# Mutations in a minibinder against a thioesterase domain-containing protein

The target is a thioesterase domain-containing protein from Rhodospirillales.

Target sequence: MAHPTDWTLEHVRRHIEEGLPLVPLFNLEVVEASPERGLLRLNEGAPVRRPGGSVAGPVQFALADVATYALILAVKRDPAAVTVDMAINFLRPAMTLPLLAEATTLRAGRRLFTADVRISEEASGKLVAQATTTYALSDWAGQ

Starting binder sequence: DDDDDDDDEEYEAYREYNRQLARMLQELERQIERLKRKGNPRYRMLRALYDLLLADYRENQAILDAQ

Co-folded model of the target and the binder:
Amino acid sequence: MAHPTDWTLEHVRRHIEEGLPLVPLFNLEVVEASPERGLLRLNEGAPVRRPGGSVAGPVQFALADVATYALILAVKRDPAAVTVDMAINFLRPAMTLPLLAEATTLRAGRRLFTADVRISEEASGKLVAQATTTYALSDWAGQ
Amino acid sequence: DDDDDDDDEEYEAYREYNRQLARMLQELERQIERLKRKGNPRYRMLRALYDLLLADYRENQAILDAQ
Repeated sequence: MAHPTDWTLEHVRRHIEEGLPLVPLFNLEVVEASPERGLLRLNEGAPVRRPGGSVAGPVQFALADVATYALILAVKRDPAAVTVDMAINFLRPAMTLPLLAEATTLRAGRRLFTADVRISEEASGKLVAQATTTYALSDWAGQ
Repeated sequence: DDDDDDDDEEYEAYREYNRQLARMLQELERQIERLKRKGNPRYRMLRALYDLLLADYRENQAILDAQ
């Protein structure tokens, strides 16, 4: 029997990696899922690079979304939560992999969850994109 | 001489990327339909991603068609 407050990294990993087509499609890895942050890595793998070598913007969008979802699973334990908005800013070309996407809570409300996502090149630490994401939380069980 | 070889390599990179995008778009279509049948609203994020990838595909195809 799972502890009611306990979405471990393994539970989040399994849920995301087995249930989301984005994970195998883009070779994503859940690195951390805790109340402090959701951390995902985008590894080498086709098709993530455009002609010219930069990591495609839509792939970075997917990376930011899954990083937020990992955070929400850890904070709210709400697998039915869904994205309702994302604003992403591409700050510099992403030329090296892996990329890290770090999602942190901006506001954890009853109905909406808003996160900041920072995407950086793992080797250099350079910030390549920032996103602000909003999820709609499902009905609050226990309220 | 080398100009011709460089152009061929660049266009082949666009063709290969678009083949990969086409495969991703097909898989996303299947997953969107599966989620819709289940009444799972997560299909909406996959649709947004689909639209972004399709726009990328079309931009690249226009480059290829212009040659």

All structures and effects described here come from computation, not from experiment.

1. What does Y17E do in the binder's first helix? Result: It is predicted to weaken binding greatly. Tyr17 lies against the target's loop at Arg49, Arg50 and Pro51. Glutamate forms a salt bridge with Arg50 but leaves the other two, suggesting that a broad ring is worth more here than a charge pair. The starting sequence remains the working design.

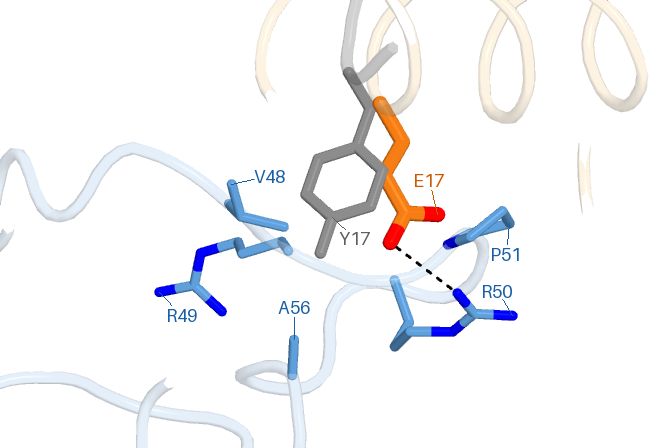
Y17E beside target Arg49, Arg50 and Pro51, with the old side chain gray, the new one orange and target residues blue. Only one of the repeated predictions is pictured each time, with dashes for its possible hydrogen bonds; the text goes by what most predictions agree on, which may be fewer bonds.

2. How does M24V in the first helix fare with L53F in the second? Result: Computed binding is essentially unchanged, and neither is kept. Val24 retains methionine's contacts with target Leu25, Phe26 and Pro47, while Phe53 reaches beyond target Pro58 to Phe26 and Val59. Contacts lost by binder Met45 and Leu49 may offset that gain.

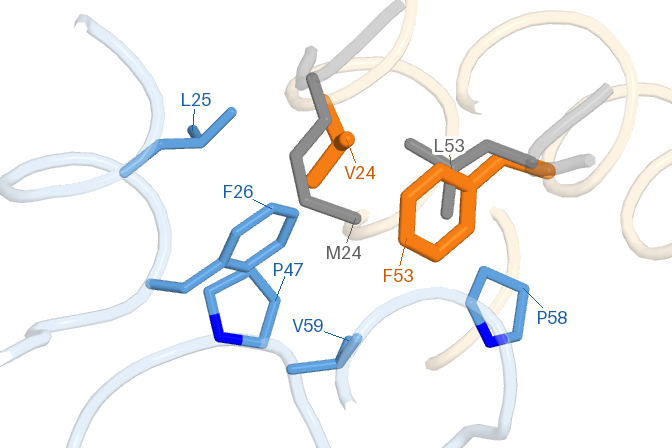
M24V and L53F with target Leu25, Phe26, Pro47, Pro58 and Val59.

3. What comes of combining Y14F, P41A, M45L and L53Y? Result: The modelled interaction gets weaker, so the set is dropped. Phe14 stays on target Pro51 and Tyr53 adds target Phe26, but Ala41 only grazes target Val82, where proline rested. Leu45 trades target Thr83 for Phe61. No single mutation can be blamed.

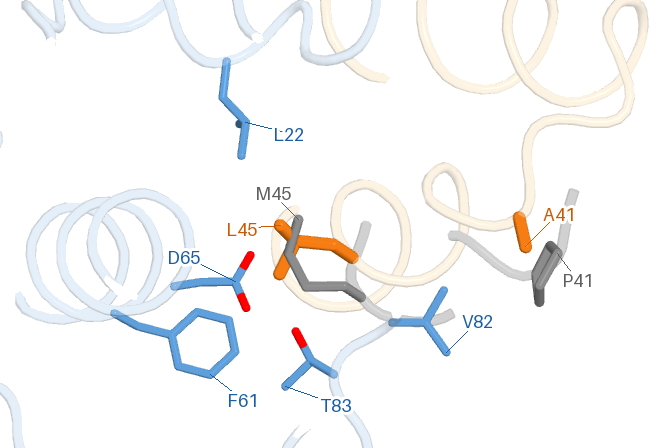
M45L and P41A with target Leu22, Phe61, Asp65, Val82 and Thr83.

4. What happens with L49Y in the second helix? Result: Computed binding goes down, and leucine stays. Leu49 sits among the target's nonpolar Leu22, Phe26, Pro58 and Ala62. Tyrosine gains Phe61 and a hydrogen bond to Asp65 but gives up Phe26 and Pro58, perhaps because it is too long for this patch.

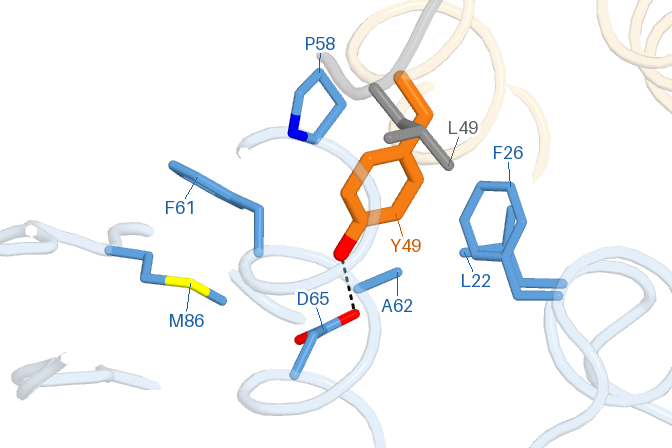
L49Y among target Leu22, Phe26, Pro58, Phe61, Ala62 and Asp65.

5. What does L46H do, a turn earlier in that helix? Result: It is predicted to strengthen binding. Leucine meets only target Leu22, whereas histidine also reaches Leu20 and Pro21 and hydrogen-bonds to the Leu22 backbone. A compact polar ring seems to suit this accessible backbone. Binder Arg42 also gains a hydrogen bond to target Tyr69, and L46H enters the working design.

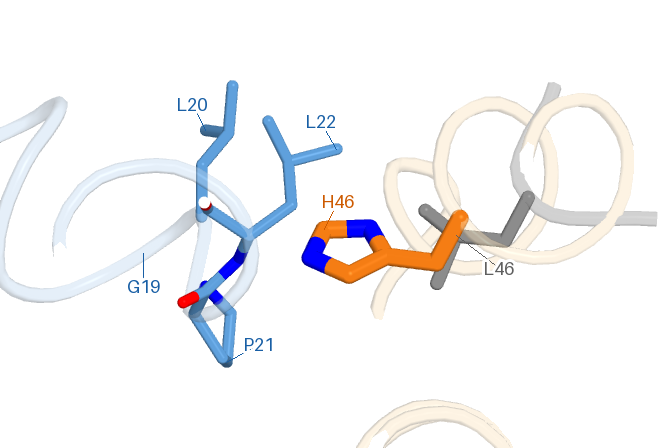
L46H beside target Gly19, Leu20, Pro21 and Leu22.

6. What is the joint effect of Y17E, Q31V, R42W and L52Y? Result: The set is computed to be highly unfavorable and is discarded. The binder cannot be placed reliably on the target, so contacts offer no explanation. Y17E, already costly alone, may contribute.

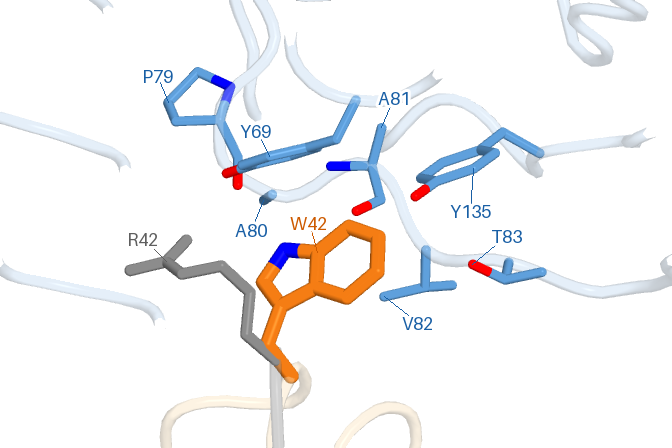
R42W, overlaid on the working design's pose, near target Tyr69, Pro79 and Ala81.

7. How do E27D, R42H, L52I and N60F act together? Result: They are predicted to diminish binding, and none is kept. His42 and Ile52 preserve the contacts at their positions. The shorter Asp27 nearly loses target Leu25, and Phe60 replaces a hydrogen bond to target Arg50 with packing against Arg50 and Pro51. Either change could matter.

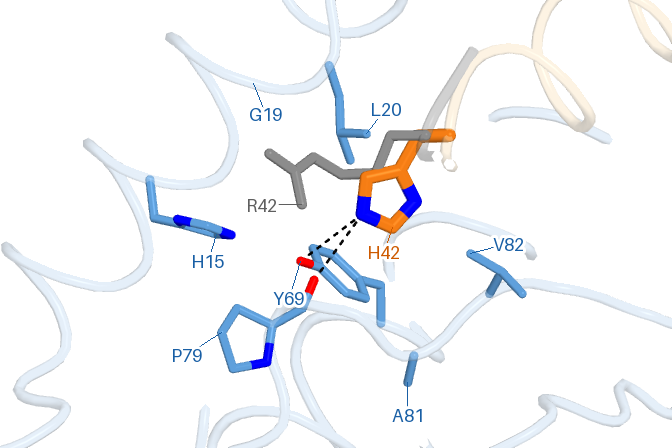
R42H with target Leu20, Tyr69 and Pro79.

8. What about L52Y alone, in the second helix? Result: The modelled interaction gets weaker, so Leu52 remains. Tyrosine keeps leucine's contacts with target Pro58 and Phe61 and adds Gly57, but binder Glu27 comes away from target Leu25. The bulkier ring may shift how the binder sits.

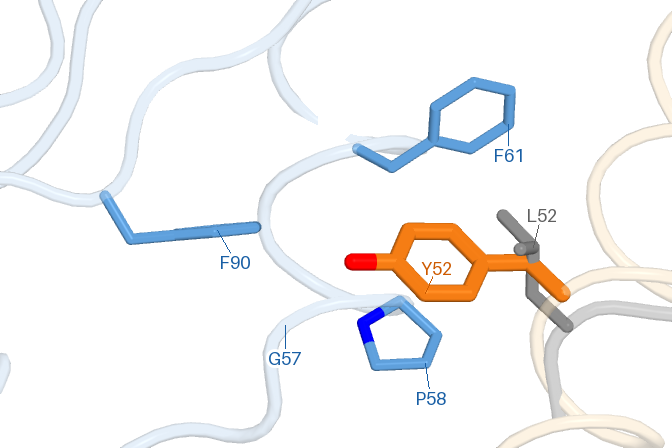
L52Y beside target Gly57, Pro58 and Phe61.

9. What does N40L do in the loop between the binder's helices? Result: Computed binding goes down sharply, and the mutation is left out. Asn40 only brushes target Gly19, and leucine finds no lasting contact. Yet binder Arg42 loses its hydrogen bonds to target Tyr69 and Pro79, and binder Asn60 its bond to target Arg50. Asparagine may support a turn that positions the second helix.

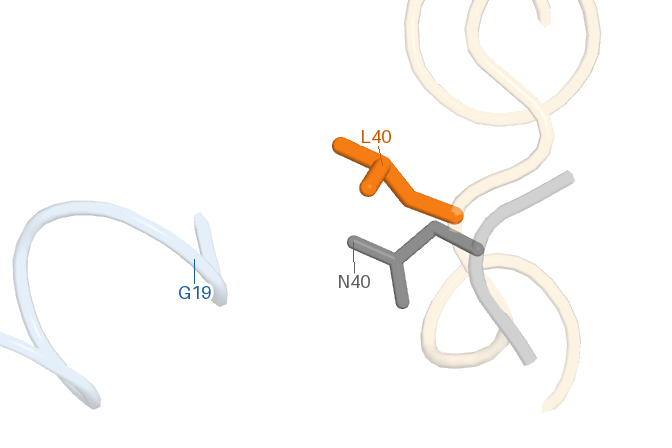
N40L near target Gly19.

10. How does a design with Y17F, L35I, R42Y and L53F fare? Result: It is predicted to weaken binding greatly and is set aside. Phe17 and Phe53 both add target Val48, and Ile35 stays on target Pro21. Tyr42 hydrogen-bonds to target Asp65 in place of arginine's bonds to Tyr69 and the Pro79 backbone. That exchange is a plausible cause, though untested alone.

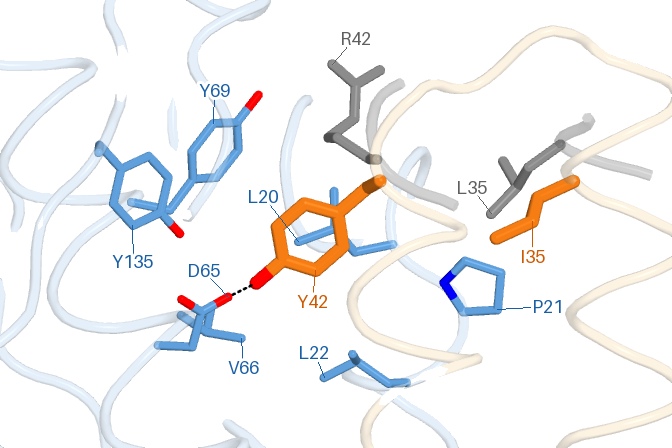
R42Y and L35I with target Leu20, Pro21, Leu22, Asp65 and Tyr69.

11. What follows from pairing H46Y with L52E? Result: The modelled interaction gets much weaker, and both are dropped. Tyr46 touches only target Leu22, without histidine's backbone hydrogen bond, and binder Arg42 loses its bond to target Tyr69. Glu52 leaves target Phe61 and puts a charge beside nonpolar Pro58. Both mutations probably contribute.

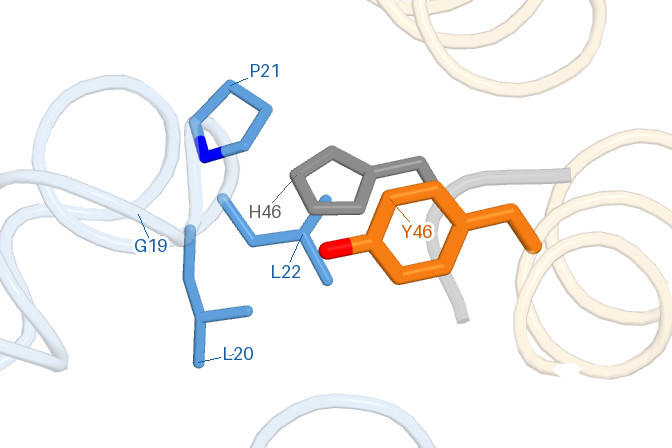
H46Y beside target Gly19, Leu20, Pro21 and Leu22.

12. What do Y17W, Q20H, Q31A and A48R do together? Result: They are predicted to boost binding, and all four join the working design. Trp17 keeps tyrosine's contacts on the target loop and extends to Val48 and Ala56. His20 settles against target Pro47, which glutamine only grazed, and Ala31 still meets target Pro21. Arg48 reaches target Phe61, where alanine had no steady partner. Wider coverage likely helps, but the credit cannot be divided.

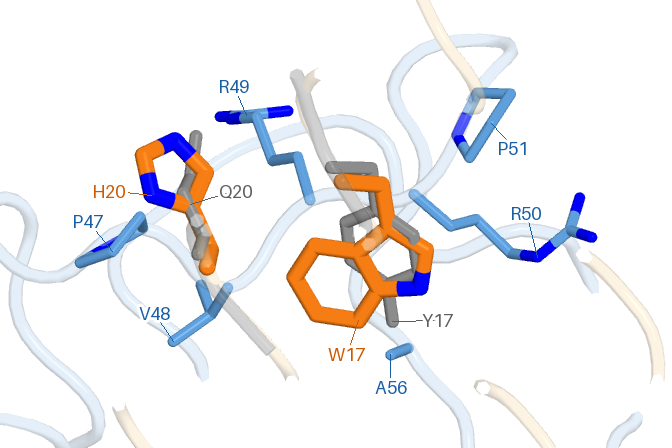
Y17W and Q20H with target Pro47 through Pro51 and Ala56.

13. What happens when M24F accompanies L49V? Result: Computed binding goes up, and both are carried forward. Phe24 adds target Pro47 to the Leu25 and Phe26 that methionine touches in the working design. The smaller Val49 keeps target Phe26 and Ala62 but releases Leu22 and Pro58. The larger and smaller side chains may fit together around Phe26, although neither is tested alone.

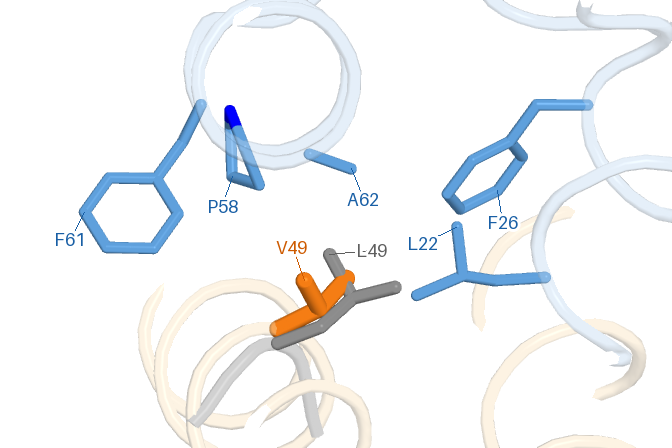
L49V among target Leu22, Phe26, Pro58 and Ala62.

14. What is the effect of H20P, P41I, R42E and N60V? Result: The combination is computed to be strongly unfavorable and is not kept. Glu42 loses arginine's hydrogen bonds and brings a negative charge close to target Asp65, a likely repulsion. Pro20 still meets target Pro47 but may distort the first helix. Ile41 stays on target Val82, while Val60 gives up a faint contact with target Arg50.

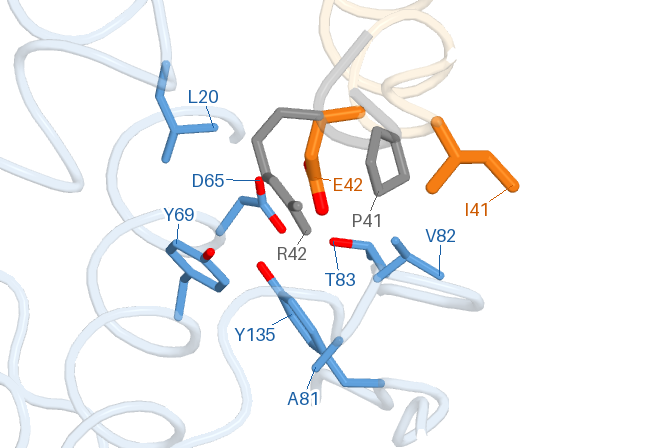
R42E and P41I with target Leu20, Asp65, Tyr69 and Val82.

15. How do A13E, L35E, L52A and D56N fare? Result: Computed binding goes down steeply, leaving the working design unchanged. Neutral Asn56 loses aspartate's salt bridge to target Arg50, and Ala52 no longer reaches target Phe61. Glu13 and Glu35 only skim the surface, where their predecessors rested on target Pro51 and Pro21, respectively. These losses may add up.

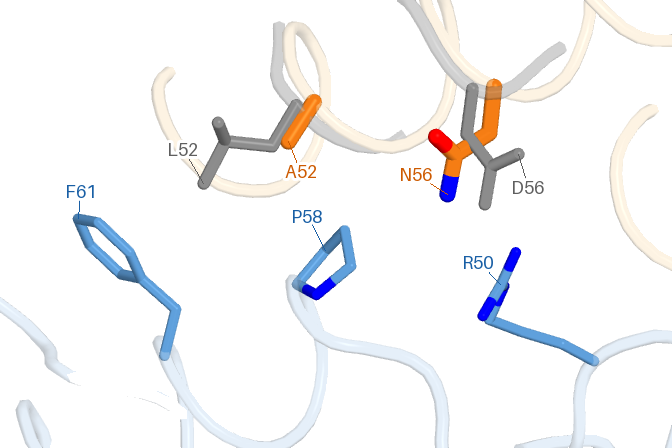
L52A and D56N with target Arg50, Pro58 and Phe61.

16. What comes of L52H with L53Q? Result: The pair is predicted to diminish binding, so both leucines stay. The contacts do not explain this, since both positions still touch target Pro58 and His52 retains target Phe61. Burying polar groups against this nonpolar surface may be the cost.

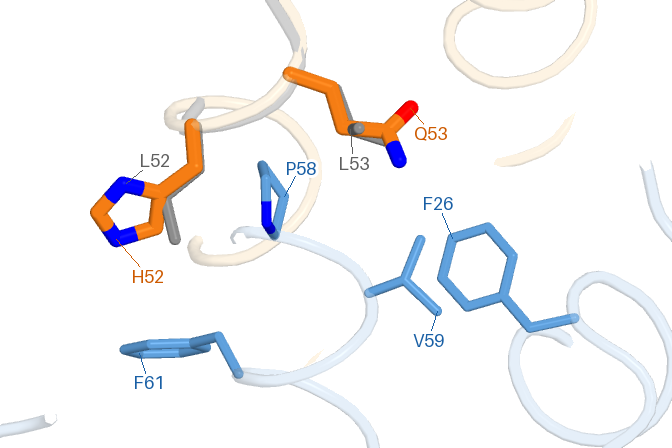
L52H and L53Q with target Phe26, Pro58, Val59 and Phe61.

The best overall is design 13, which carries Y17W, Q20H, M24F, Q31A, L46H, A48R and L49V. It is predicted to bind much more strongly than the starting binder, and its interface is modelled with confidence.

Final binder sequence: DDDDDDDDEEYEAYREWNRHLARFLQELERAIERLKRKGNPRYRMHRRVYDLLLADYRENQAILDAQ

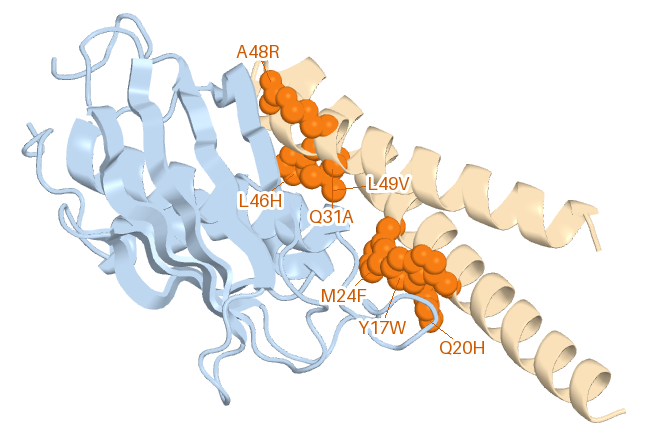
The final complex, with the target pale blue, the binder pale orange and side chains that differ from the start as orange spheres.

What does this target want from a binder? On the binder's first helix, the predictions favor broad aromatic side chains: Trp17 across the target loop from Val48 to Pro51, and Phe24 against target Leu25, Phe26 and Pro47. On the second, they favor modest nonpolar ones, with Val49, Leu52 and Leu53 covering target Phe26, Pro58, Phe61 and Ala62.

Around that core, the predictions favor well-placed polar groups. Binder His46, the only gain shown by a single mutation, bonds to the target's Leu22 backbone. Binder Arg42 bonds to target Tyr69 and the backbone of Pro79 and Ala81, binder Arg48 to the target's Thr83 backbone, and binder Asp56 pairs with target Arg50.

Single mutations in the binder argue against glutamate at 17, tyrosine at 49 or 52, and leucine in place of the loop's Asn40. Less directly, the combined designs suggest keeping Arg42, His46 and Asp56, and avoiding negative charge near target Asp65, proline within the first helix, and polar residues at binder positions 52 and 53.